# Side-chain replacements in a minibinder for a winged helix-turn-helix regulator

The target is a winged helix-turn-helix transcriptional regulator from Micrococcales.

Target sequence: MLTIASRLDVMNRLGRALADPTRSRIILTLLDHPAYPAELARDLDLTRPNVSNHLACLRDCGIVVSEPEGRRTRYDIADSHLAQALTALVDATLAVDEDAPCIDPACSLPGCDAAGEGA

Starting binder sequence: SDLIDDILAPMDNEDKRIFLAGMITFTQAYLDKLEAEERAGGDSEGERRRRRRRMRRARRLLRRFRRLYREASS

This is the structural model for those sequences.
Amino acid sequence: MLTIASRLDVMNRLGRALADPTRSRIILTLLDHPAYPAELARDLDLTRPNVSNHLACLRDCGIVVSEPEGRRTRYDIADSHLAQALTALVDATLAVDEDAPCIDPACSLPGCDAAGEGA
Amino acid sequence: SDLIDDILAPMDNEDKRIFLAGMITFTQAYLDKLEAEERAGGDSEGERRRRRRRMRRARRLLRRFRRLYREASS
Repeated sequence: MLTIASRLDVMNRLGRALADPTRSRIILTLLDHPAYPAELARDLDLTRPNVSNHLACLRDCGIVVSEPEGRRTRYDIADSHLAQALTALVDATLAVDEDAPCIDPACSLPGCDAAGEGA
Repeated sequence: SDLIDDILAPMDNEDKRIFLAGMITFTQAYLDKLEAEERAGGDSEGERRRRRRRMRRARRLLRRFRRLYREASS
């Protein structure tokens, strides 16, 4: 069982990994399908070394895995539960109210509230 | 009062900022991807309606994460 301190460490490592726009774009692509570094570089308009460095970081952090396929290496999200969690995060599963007007007191401020945009 | 608040409750402000920076960046990248797909078109009306709903949700979530980040920074 993870302690509160262990869970905080896991959440902080995830936050740091996602706080780079390039890594976030790579992760979003891998959520759609497994991919090769050359494909990621082409599709995201990045250099191959830059993509390879980010993939290495994501692999070392446990977010992606790699599988050799001849002369290429295929990358994928490491775990189906992790893929589901990341997908749920962007689908606003963490949001209390997905489509209704915001009634959360913390979200009632005009500048921070979706009510002005169609609640 | 909700899941995001429960996740943040045990965090000090430094930990909150680290986590929220990741959430802001990831959610913004997702919104950018959806906006690019909307411009490209070529899908059914049903899929466009679902995508626009997801875009609205992502925008609300970004505003919330940015507000919480500001609060953890003051």

All structures and binding effects described here are computed predictions, not measurements.

## L3H

Is L3H predicted to bind more weakly or more strongly than the parent sequence, the best design so far? Probably neither. In the binder's first helix, histidine rests against target L94 as leucine did, so this contact seems to tolerate a more polar side chain. The parent sequence stays.

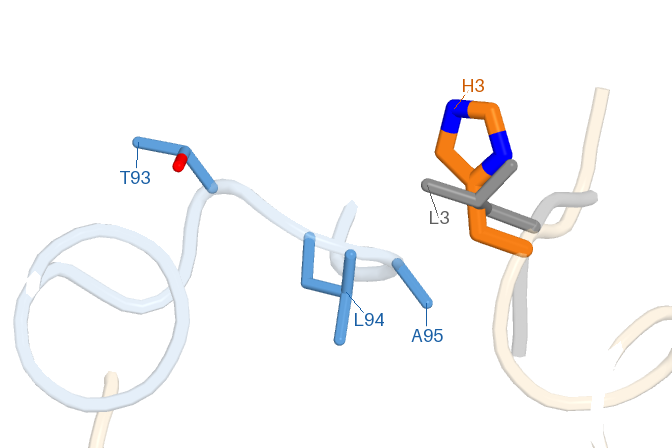
L3H near target T93, L94 and A95, with the old side chain gray, the new one orange and target residues blue. The close-ups each come from a single predicted structure, whose polar contacts are dashed; the discussion ignores those that don't recur across predictions.

## K33T

Would K33T strengthen the binder's predicted grip? No, it weakens it. K33, in the second helix, forms a salt bridge with target D32. Threonine is short and uncharged, so it cannot supply that pairing, and the design has no reliably modelled placement. K33 stays.

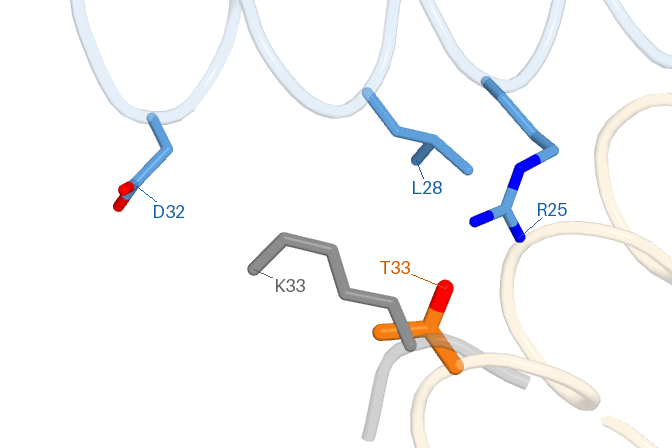
K33T with target R25, L28 and D32.

## L3F

Does L3F weaken the modelled interaction? No, it tightens it. Phenylalanine lies against target L94 as leucine did, and its broader nonpolar face may cover that residue better, although binder D15 stops packing against target N12. This design becomes the parent sequence.

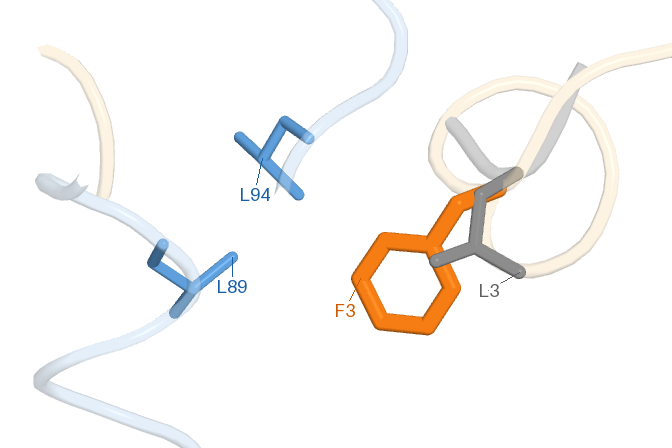
L3F near target L89 and L94, with the old binder laid onto the new pose.

## R54H

Does R54H reduce predicted affinity? Yes, it seems to. R54, in the third helix, makes a salt bridge with target D91. Histidine, shorter and mostly neutral, only grazes that aspartate, which probably explains the loss. R54 is retained.

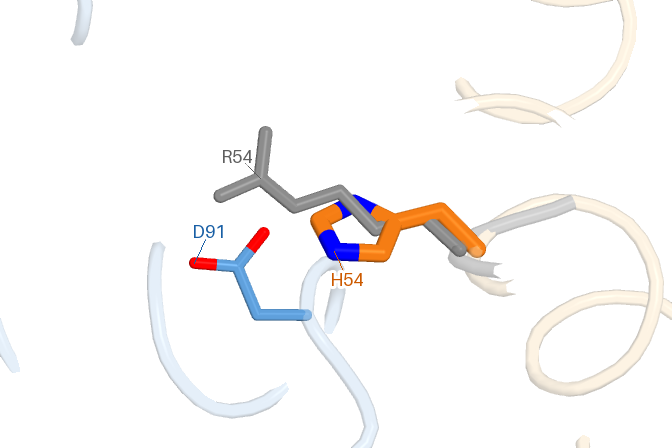
R54H beside target D91.

## T25A

Imagine the parent sequence with T25A. How would its predicted affinity compare? It would be far lower. T25, in the second helix, nestles against target L18, A19, D20 and P21. With alanine, the binder cannot be placed with confidence, suggesting that threonine's small branched side chain fills an important space. T25 stays.

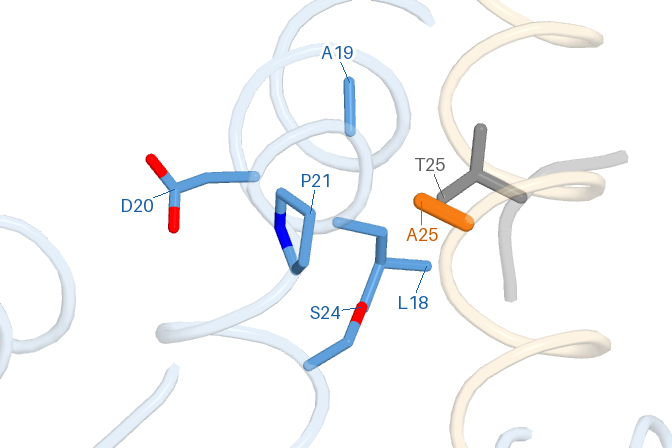
T25A with target L18, A19, D20, P21 and S24.

## A29Q

Would the A29Q design be expected to bind more weakly or more strongly? About equally. Alanine, in the second helix, touches target S24, while glutamine also reaches P21 and R25. Binder T25 gains a hydrogen bond to the backbone of target A19, yet the added contact brings no clear benefit. A29 stays.

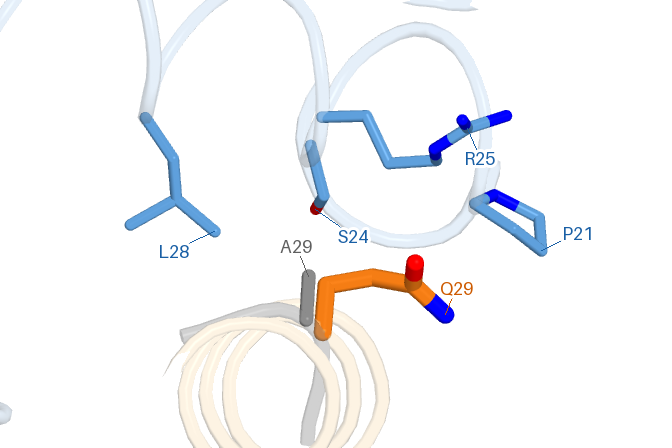
A29Q with target P21, S24, R25 and L28.

## P10R

Would P10R strengthen the modelled grip? No, it stays roughly where it was. P10, in the loop after the first helix, sits against target L8, whereas arginine only brushes I4 and L8. The binder shifts and its F65 meets target L89, perhaps offsetting the loss. The replacement is not kept.

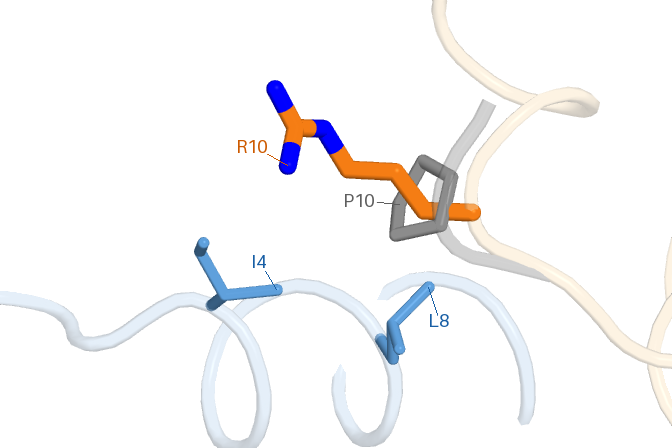
P10R with target I4 and L8.

## F65Y

Does F65Y weaken the predicted interaction? No, it strengthens it. F65, in the third helix, has no consistent contact with the target, but tyrosine's hydroxyl allows a hydrogen bond to the backbone of target L89. The binder also shifts, bringing its F3 against target L89 and its L61 against target V90. The new bond may anchor this arrangement. The parent sequence now carries L3F + F65Y.

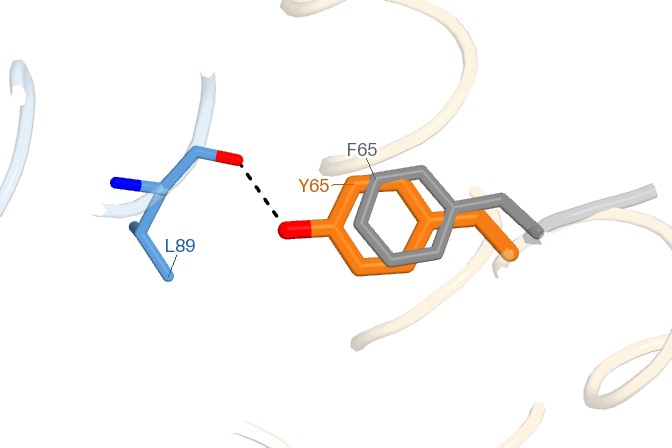
F65Y beside target L89.

## G22L

Does G22L reduce computed affinity? Yes, sharply. G22, in the second helix, lightly touches target G15, L18 and A19, and the leucine design finds no dependable placement. Glycine's lack of a side chain probably lets the helices approach closely, leaving no room for leucine. G22 stays.

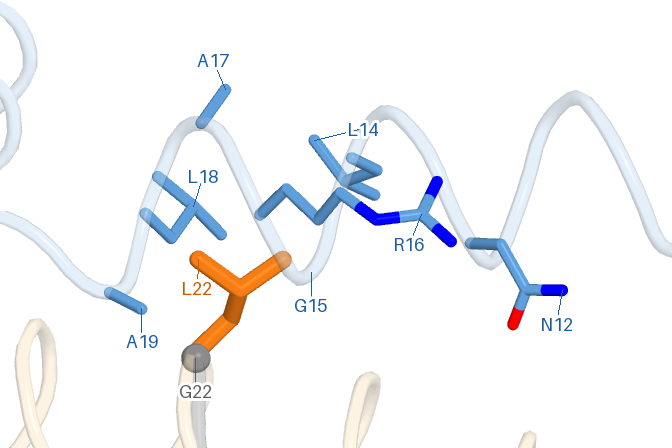
G22L near target N12 and L14 through A19, with the variant laid onto the earlier design's pose.

## I18A

How would predicted affinity compare if the only replacement were I18A? It would be lower. I18, early in the second helix, lies against target N12 and R16. Alanine gives up that packing and just skims target G15, which may contribute to the decline. I18 stays.

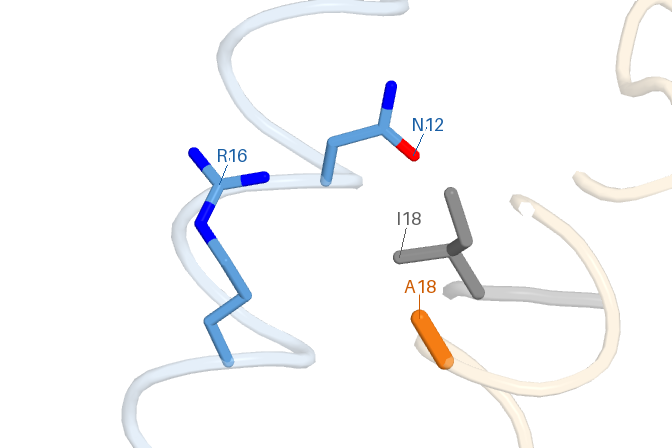
I18A with target N12 and R16.

## I18D

Is the I18D design predicted to bind more weakly or more strongly than the parent sequence? Probably neither. Like alanine, aspartate loses the packing on target N12 and R16 and only skims G15. Binder D15 trades its hydrogen bond to target N12 for packing, and binder M11 loses contact with target M11.

These contacts do not explain why aspartate fares better than alanine. Its negative charge might compensate near target R16, but no salt bridge is seen. I18 stays.

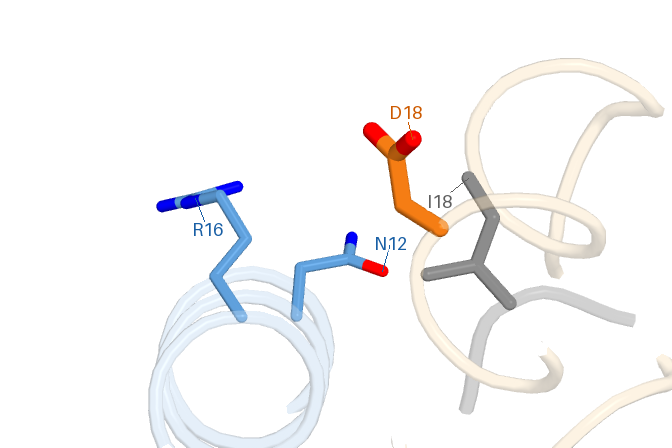
I18D with target N12 and R16.

## M23L

Would M23L strengthen the predicted grip? Yes, it does. Both side chains press against target L89 from the second helix, so the contacts alone do not account for the gain. Leucine is branched and less flexible, and may fit this nonpolar spot more snugly. The parent sequence now carries L3F + M23L + F65Y.

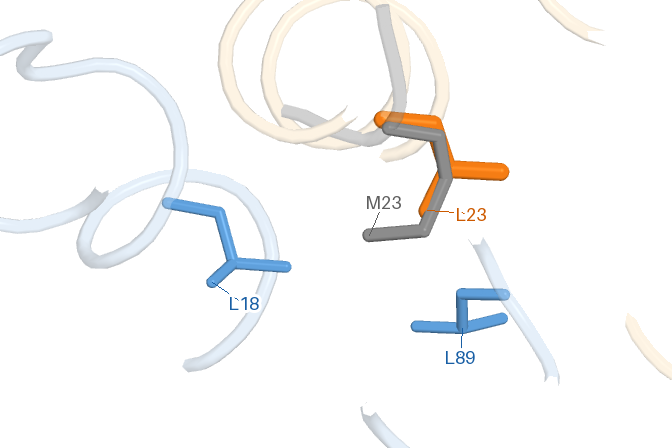
M23L with target L18 and L89.

## Y65F

Does Y65F weaken the modelled interaction? Yes, it does. Removing the hydroxyl eliminates the hydrogen bond to the backbone of target L89, and phenylalanine is left without a lasting contact. This reversal supports the inference that the hydroxyl drives tyrosine's advantage, even with L23 present. Y65 is retained.

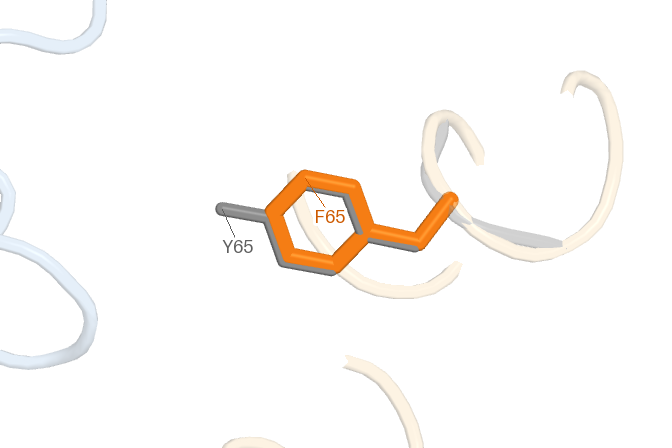
Y65F with the old binder laid onto the new pose and no target residue close enough to be drawn.

## G22V

Does G22V reduce predicted affinity? Yes, by a wide margin. Where glycine sits close to target G15, L18 and A19, valine leaves the binder's placement uncertain, as leucine did. Even this smaller branched side chain appears too bulky for the gap. G22 stays.

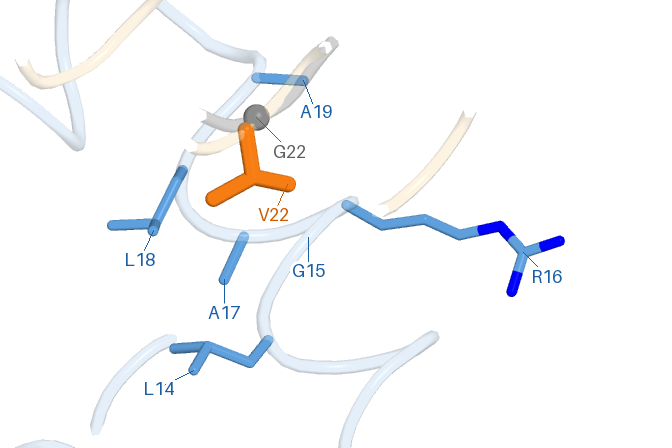
G22V near target L14 through A19, with the variant laid onto the earlier design's pose.

## F19T

Suppose the parent sequence carries F19T. How does its expected affinity compare? It is lower. F19, in the second helix, rests on target M11, whereas threonine forms a hydrogen bond with target N12. Binder D15 gains packing on target N12, but binder F3 loses its hold on target A88 and L89. The new polar contact apparently cannot repay the lost nonpolar ones. F19 stays.

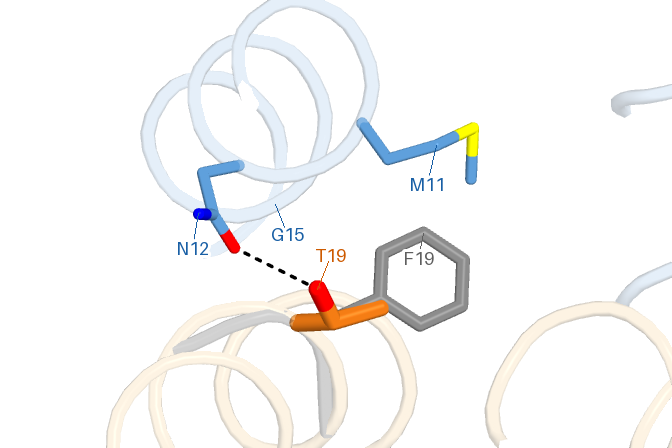
F19T near target M11, N12 and G15, with the old binder laid onto the new pose.

## K33V

Would the K33V design bind more weakly or more strongly in the prediction? More weakly, most likely. Valine touches target R25 but gives up the salt bridge to target D32. Together with the threonine result, this suggests that lysine's reach and positive charge matter here. K33 stays.

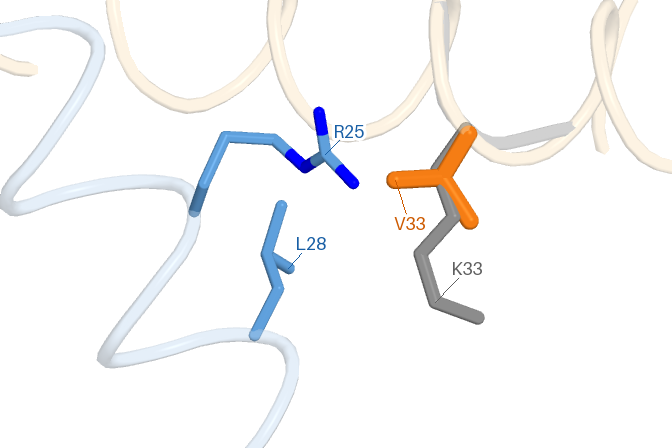
K33V near target R25 and L28, with the old binder laid onto the new pose.

## F19Y

Would F19Y strengthen the computed grip? No, it weakens it greatly. Tyrosine still rests on target M11, and binder F26 gains contact with target L89, but binder F3 again comes away from target A88 and L89. The contacts do not explain why the loss is so large. The added hydroxyl may be hard to accommodate in nonpolar surroundings. F19 stays.

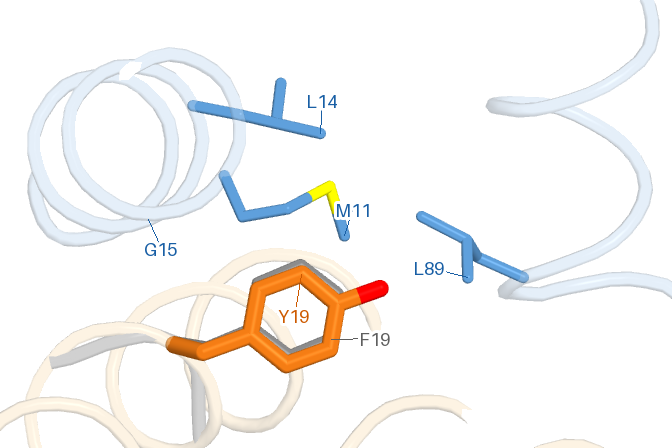
F19Y near target M11, L14, G15 and L89, with the old binder laid onto the new pose.

## What this target wants from a binder

The best design carries L3F + M23L + F65Y. It is predicted to bind far better than the starting binder, with a confidently modelled interface.

Final binder sequence: SDFIDDILAPMDNEDKRIFLAGLITFTQAYLDKLEAEERAGGDSEGERRRRRRRMRRARRLLRRYRRLYREASS

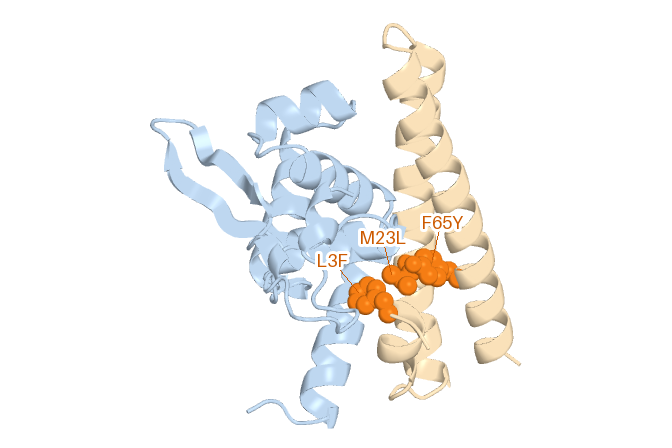
The whole final complex, with the target pale blue, the binder pale orange and side chains that differ from the start as orange spheres.

The predictions favor a closely fitted second helix. They call for glycine at binder position 22 and threonine at 25, both facing the target around L18 and A19. Binder F26 covers target L18, S24, I27, L28, L86 and V90, while binder Y30 and L61 also meet V90, although these binder residues were not varied.

Nonpolar side chains are favored at binder positions 3, 19 and 23: phenylalanine against target A88 and L89, phenylalanine against target M11, and leucine against target L89, respectively. Polar contacts complete the interface. Binder Y65 offers a hydroxyl to the backbone of target L89, and the long, positive binder residues K33 and R54 pair with target D32 and D91.

The predictions argue most strongly against bulk at binder position 22, alanine at 25 and tyrosine at 19. They also disfavor shorter, neutral residues at 33 and 54, threonine at 19, alanine at 18 and loss of the hydroxyl at 65. There is some latitude, since P10R, I18D and A29Q each leave predicted binding about the same.